Side-chain preferences of an antibody Fv designed against a NifU family protein

The starting design was an antibody Fv modelled against a NifU family protein from Nannocystaceae. Its heavy chain (HC) met a pair of helical arginines on the target, while its light chain (LC) lay across the neighbouring strands and loops. All structures and binding outcomes described here were predicted by computation, and none was measured in an assay.

Target sequence: MLDGEALIERVREVLAECRPMIQQDGGDLHLLDIKDDIVHVALSGNCIGCPSSQATLKQGIEKRLRLRIPQIKGVASPQLQ

Starting Fv: VH: QVQLVQSGAEVKKPGASVKVSCKASGYTSTDYVIHWVRQAPGQGLEWIGKILFDTGVAHFNQKFEDRATLTVDRSTSTVYMELSSLRSEDTAVYYCAKEYEGAMGYWGQGTTVTVSS VL: DIQMTQSPSSLSASVGDRVTITCRTSGNVYGVLAWYQQKPGKAPKLLIYNAKRLADAVPSRFSGSGSGTDYTLTISSLQPEDFATYYCQHYYSKPPTFGGGTKVEIK

Predicted starting complex, target first:
Amino acid sequence: MLDGEALIERVREVLAECRPMIQQDGGDLHLLDIKDDIVHVALSGNCIGCPSSQATLKQGIEKRLRLRIPQIKGVASPQLQ
Amino acid sequence: QVQLVQSGAEVKKPGASVKVSCKASGYTSTDYVIHWVRQAPGQGLEWIGKILFDTGVAHFNQKFEDRATLTVDRSTSTVYMELSSLRSEDTAVYYCAKEYEGAMGYWGQGTTVTVSS
Amino acid sequence: DIQMTQSPSSLSASVGDRVTITCRTSGNVYGVLAWYQQKPGKAPKLLIYNAKRLADAVPSRFSGSGSGTDYTLTISSLQPEDFATYYCQHYYSKPPTFGGGTKVEIK
């Protein structure tokens, strides 16, 4: 079970794999916090005005995180409350 | 570790162009982003644009879009910023910076550009 | 464009003081905000990214907080090397913009 800094670093590594695809479309992905094994992210750039695309992207990020880091319970974004 | 070394100071006349280089030293992958920011004497910071090193795709502040050009030379690990139709208001220190987690994590030493008649 | 308003524009403080600098944004930036330190004649240095993440090799006396449109940089115990100008910057939308700066001077 990963904790504190080790969990943050592992999550950052997995999210870094996702960023190039998002950046090709003029957007980006930011790790805000990890609370109770929920990863909080924000999207930036060209795609921030399309909630359905953001929801699909969030689901893909969550699936990858849970696959690579099984202790992760989910992904949340303040933009998609 | 990435280090960014910029070309030397430039003195230009109004109407000319300036081209500033920013060379990454050491081993670098092709997947990072370089930003350009300027700072007029005694003033705050102003974003000019960014370029994706891998693809050469650039994005600009609308204020500069018709005068600024960003290019990449992968063989020398160098990014160039060119600003045309210079005015006295373009006198500033110009910085390149490598992106880290979306912020500007690693900065060049700056290049002073002076535009005077 | 999202406008960034820093306050105060300058302050005087003594070594050991707790210093708080604020940054208000004209629109929600959802924590996509950084803080930089700049000393005269030098390039800016990243302190904080994504509102509260400490950058590499930055001392733990620096911290960031806030959400929405209100963000804060705190220096818990000011040191001699901390006298500098501090800038906030959002990178949520194009163009990223910087605050006007806060100059921290020795009292």

Residues are numbered sequentially along each chain, and those of the antibody carry the prefix HC or LC. In CDR-H3, HC E101 formed a salt bridge with target R12, to which HC Y100 also hydrogen-bonded. HC E99 paired with target R19 while lying near the like-charged target D28. LC V32, LC N50 and LC Y91 gathered around target H30, and LC K52 formed a salt bridge with target D33. LC Y30 rested on target P78 and Q79, and LC Y92 lay against target S44 and I48, its backbone hydrogen-bonded to that of target G45. Each candidate was made from, and compared with, the best design so far, termed the template.

The mutation LC G31S, in CDR-L1, was predicted to be neutral. The glycine had only grazed target L32, whereas the serine packed against it, and LC K52 no longer lay near the like-charged target K35. A small side chain evidently fitted but offered no clear advantage, and the template was kept.

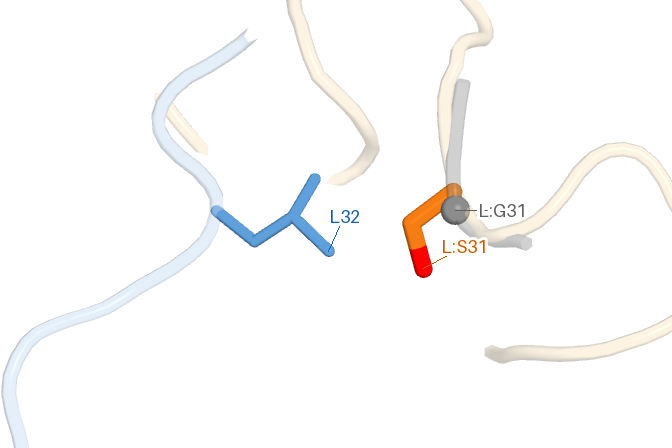
LC G31S beside target L32, with the old side chain in gray, the new one in orange and the target in blue. Here and below, any dashes link polar atoms that lie close in one sampled model; the description keeps to bonds found in a majority of the models.

Valine at the same position, LC G31V, was predicted to diminish binding. Where glycine had sat lightly by target L32, the new contacts could not be read, because the complex was not modelled with confidence. Valine branches close to the backbone and may have been awkward for this loop.

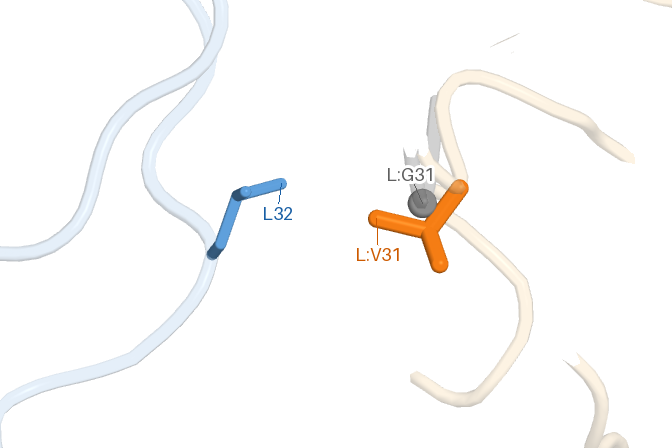
LC G31V shown with target L32.

LC G31Y left predicted binding about the same. The tyrosine lay against target L32 and P78, and HC L52 gained contact with target Q23, yet the added packing did not displace the template. Since both serine and tyrosine were tolerated, the difficulty with valine was more plausibly its shape than its size.

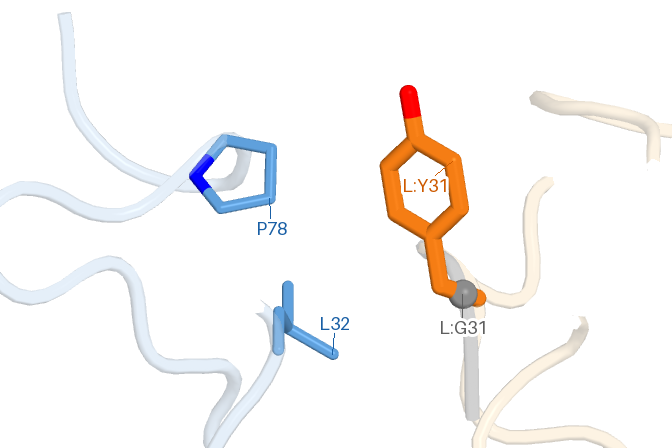
LC G31Y with target L32 and P78.

At the adjacent CDR-L1 position, LC V32P was predicted to be deleterious. Proline kept the valine's contact with target H30 and added target A42, while HC L52 reached target Q23 and LC K52 was no longer close to target K35. These changes did not explain the loss. Proline restricts the backbone and lacks an amide hydrogen, so the cost may have lain within the loop.

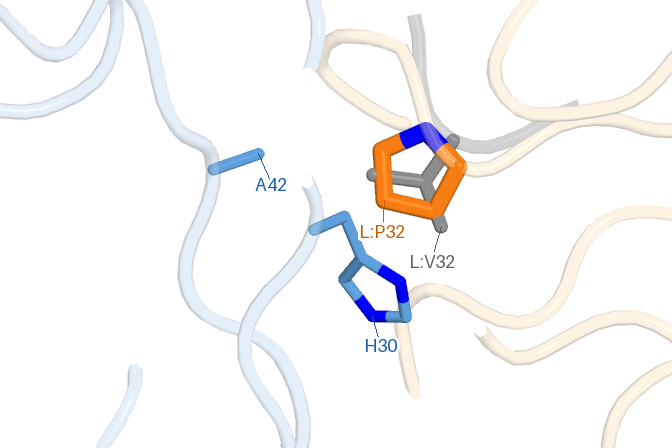
LC V32P near target H30 and A42.

In CDR-L2, LC N50G was predicted to diminish binding sharply. The asparagine had rested against target H30 and hydrogen-bonded to the backbone of target L31, and without it no reliable arrangement of the complex emerged. Glycine has no side chain to offer a strand's exposed backbone, which suggested that an anchor had been removed.

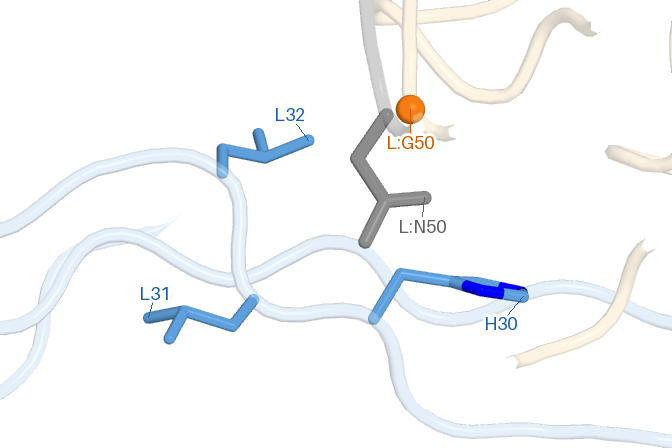
LC N50G with target H30, L31 and L32.

LC R53F, also in CDR-L2, was predicted to boost binding. The arginine had made only glancing contact with target I8, L31, L32 and D33, whereas the phenylalanine settled onto both leucines. Elsewhere, HC L52 met target Q23, and LC K52 lost its proximity to target K35. A flat, nonpolar ring probably suited this hydrophobic patch better than a flexible, charged side chain. This candidate became the template.

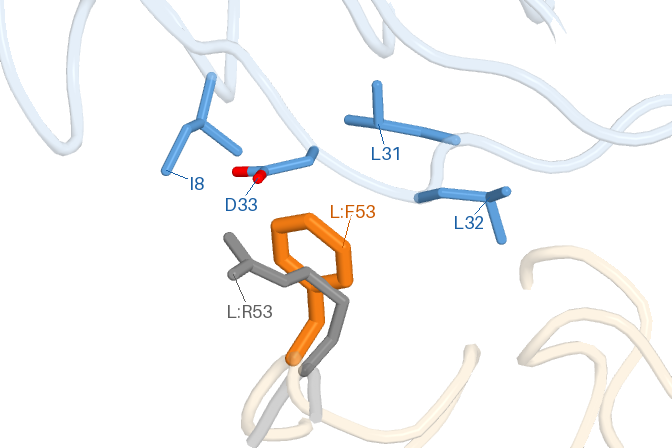
LC R53F among target I8, L31, L32 and D33.

On the new template, LC G31S was again predicted to be neutral. This time the serine, like the glycine, merely brushed target L32. The interface was essentially unaltered, and the mutation was not retained.

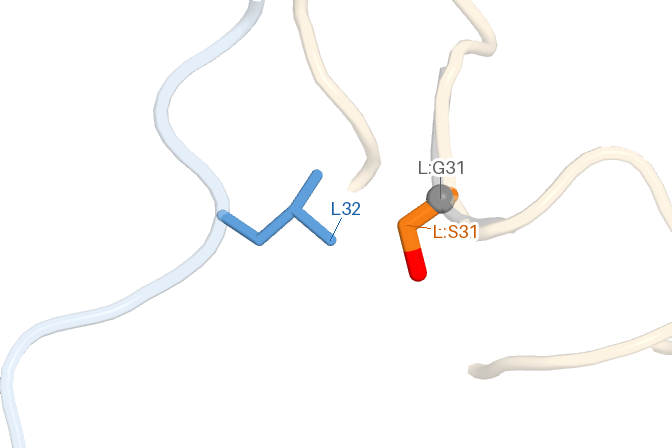
LC G31S next to target L32.

The candidate carrying LC N50M was predicted to bind less well. Methionine packed against target H30 and L32 but gave up the hydrogen bond to the target L31 backbone. Packing was also lost between LC K52 and target D33, LC F53 and target L31, and LC Y92 and target S44. Together with the glycine result, this implied a need for a compact polar side chain that hydrophobic contact could not meet.

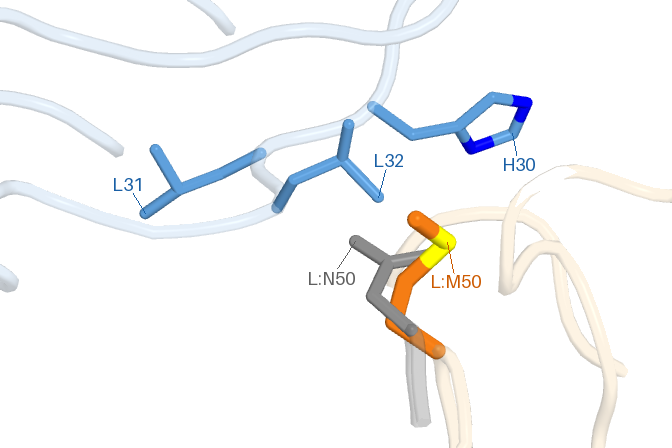
LC N50M alongside target H30, L31 and L32.

LC F53N was predicted to be deleterious. The ring had lain firmly on target L31 and L32, which the shorter, polar asparagine scarcely reached. Both a charged and an uncharged polar residue had now fared worse than phenylalanine, consistent with a preference for nonpolar surface here.

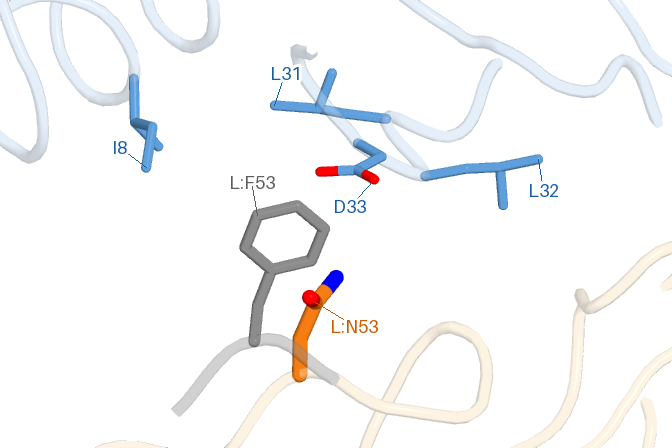
LC F53N with target I8, L31, L32 and D33.

For LC V32F, a large loss of binding was predicted. Valine had fitted against target H30, but with phenylalanine the Fv could not be placed confidently on the target. The ring may have been too bulky for a site shared with LC Y91. As proline had also been unfavourable, the position appeared sensitive to both size and backbone geometry.

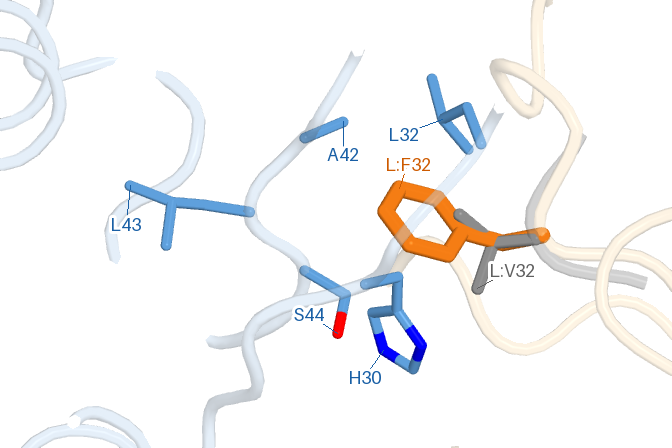
LC V32F with target H30, L32, A42, L43 and S44.

Removing a hydroxyl group from CDR-L1 through LC Y30F had no appreciable effect on predicted binding. Phenylalanine covered target P78 and Q79 as tyrosine had, suggesting that the ring supplied the contact, as aromatic rings often do against proline. The template kept its tyrosine.

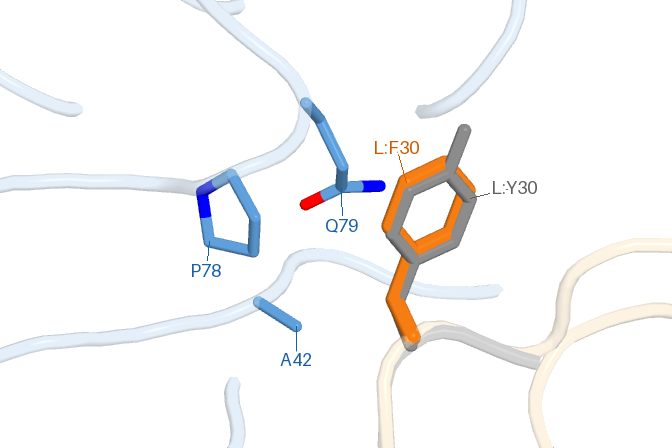
LC Y30F near target A42, P78 and Q79.

In CDR-H3, HC E101T was predicted to diminish binding. The glutamate had both packed against target R12 and formed a salt bridge with it, while threonine made only marginal contact with target R19 and H30. Loss of the charge pair was the likely cause, since a short, neutral side chain could not reproduce it.

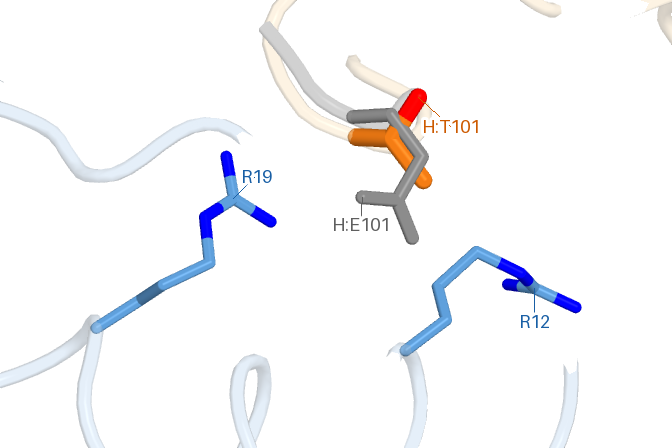
HC E101T with target R12 and R19.

The CDR-H1 mutation HC D31Y was predicted to be beneficial. Aspartate had hardly reached target P20, whereas tyrosine lay against that proline and hydrogen-bonded to target Q23. This helical stretch presented a nonpolar ring beside a polar amide, and tyrosine seemed able to complement both. The mutation joined LC R53F in the template.

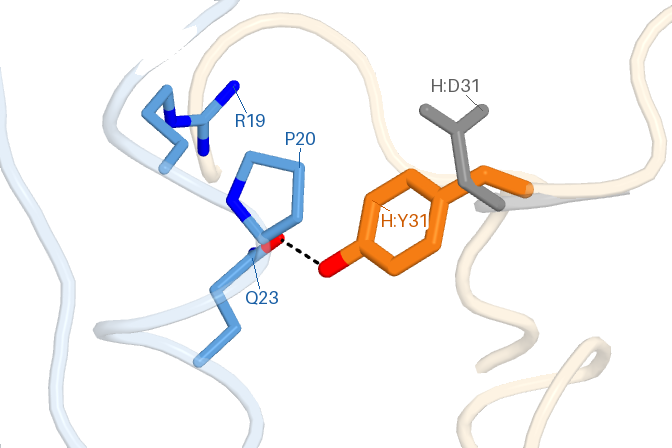
HC D31Y beside target R19, P20 and Q23.

A framework mutation, LC Y49I, was predicted to be deleterious. In the template the tyrosine hydrogen-bonded to target R12, but isoleucine made no consistent contact with the target. LC F53 gained packing against target R12, apparently too little to compensate. A residue outside the CDRs thus seemed to help hold this arginine, through reach and polarity that isoleucine lacked.

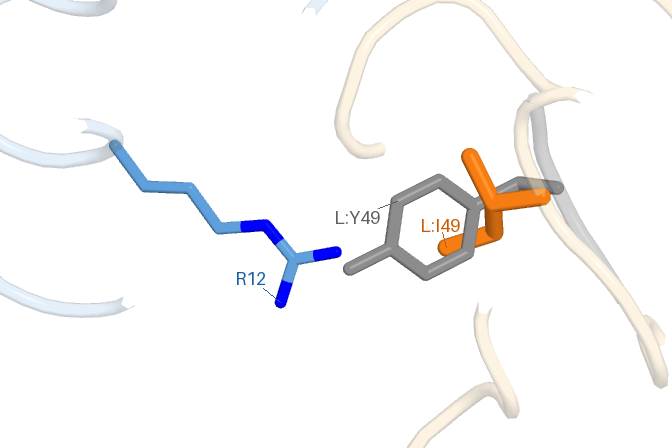
LC Y49I shown with target R12.

HC G102R, in CDR-H3, was predicted to be strongly deleterious. Glycine had only skirted target R19, D28 and H30. Arginine pressed against them, forming a salt bridge with target D28 and a hydrogen bond to the target L29 backbone. However, it also brought positive charge close to target R19, and packing was lost between HC Y31 and target P20 and between HC L52 and target Q23 and Q24. Repulsion and bulk probably disturbed the heavy chain's seating enough to outweigh the new bonds.

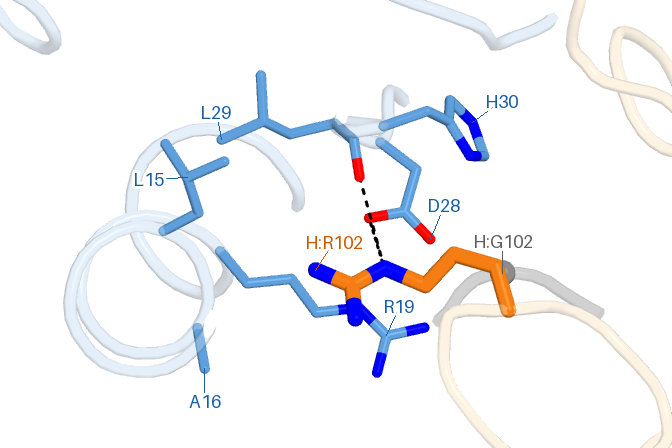
HC G102R among target L15, A16, R19, D28, L29 and H30.

Repeated on the template containing HC Y31, LC F53N was predicted to diminish binding severely. Here phenylalanine had covered target I8 as well as L31 and L32, and asparagine retained only faint contact with the leucines. HC E101 also lost its packing and salt bridge with target R12, although HC H59 gained contact with target G26. The larger penalty suggested that the ring also helped support the interactions around target R12.

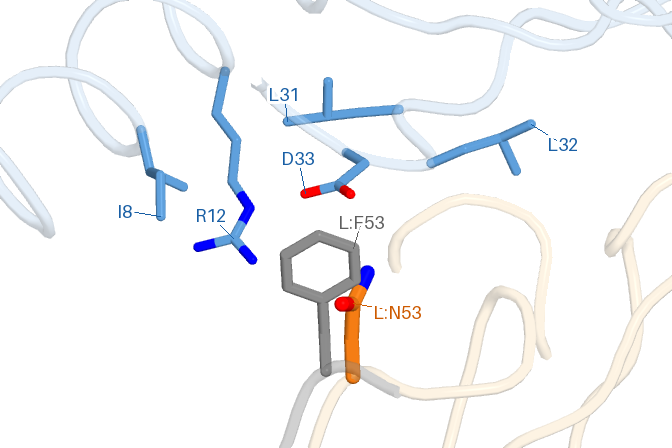
LC F53N with target I8, R12, L31, L32 and D33.

HC M104A, in CDR-H3, was predicted to boost binding. Neither methionine nor alanine touched the target consistently, so direct contact did not explain the result. Elsewhere, HC T55 came to rest on target Q24, and HC Y100 regained the hydrogen bond to target R12 seen in the starting design. The smaller side chain may have let the heavy-chain loops settle differently, and the mutation was carried forward.

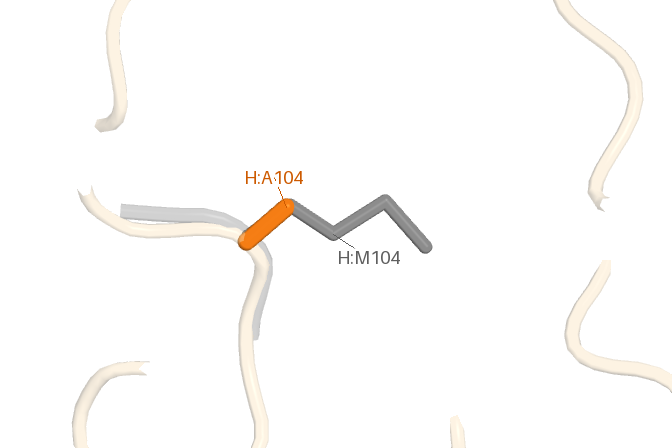
HC M104A, with no target residue near enough to be drawn.

The best design overall combined LC R53F, HC D31Y and HC M104A. It was predicted to bind far better than the starting Fv, and its interface was modelled with confidence.

Final Fv: VH: QVQLVQSGAEVKKPGASVKVSCKASGYTSTYYVIHWVRQAPGQGLEWIGKILFDTGVAHFNQKFEDRATLTVDRSTSTVYMELSSLRSEDTAVYYCAKEYEGAAGYWGQGTTVTVSS VL: DIQMTQSPSSLSASVGDRVTITCRTSGNVYGVLAWYQQKPGKAPKLLIYNAKFLADAVPSRFSGSGSGTDYTLTISSLQPEDFATYYCQHYYSKPPTFGGGTKVEIK

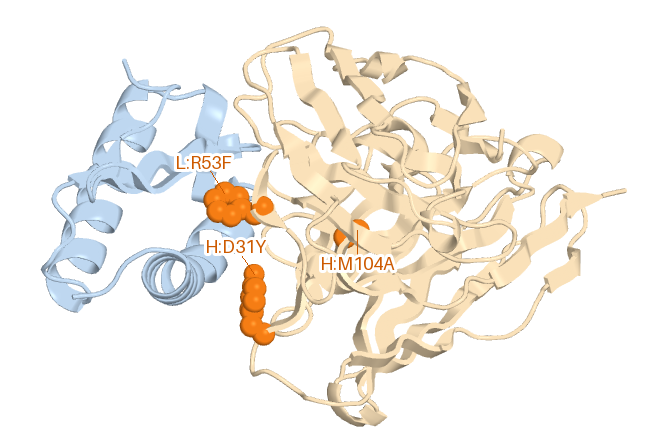
The whole final complex, with the target in pale blue, the Fv in pale orange and the side chains changed by LC R53F, HC D31Y and HC M104A as orange spheres.

Taken together, the predictions favoured aromatic side chains on the target's nonpolar patches: phenylalanine at LC 53 over target I8, L31 and L32, and tyrosine at HC 31 against target P20, with a hydrogen bond to target Q23. Either ring served at LC 30 over target P78 and Q79. They also favoured specific polar partners, namely glutamate at HC 101 and tyrosine at LC 49 for target R12, and asparagine at LC 50 for the target L31 backbone. Valine was preferred at LC 32 beside target H30, and alanine over methionine at HC 104, away from direct contact. The salt bridges from HC E99 to target R19 and from LC K52 to target D33 persisted, as did the packing of LC Y91 and LC Y92, although these positions were never varied.

The predictions disfavoured arginine or asparagine at LC 53, removal of the polar partners of target R12 and L31, proline or a bulky ring at LC 32, and a large cation at HC 102 beside target R19. LC 31 accepted glycine, serine or tyrosine, but not valine. Additional contact alone did not ensure better predicted binding, and it appeared most useful where it matched the local chemistry and left the neighbouring interactions intact.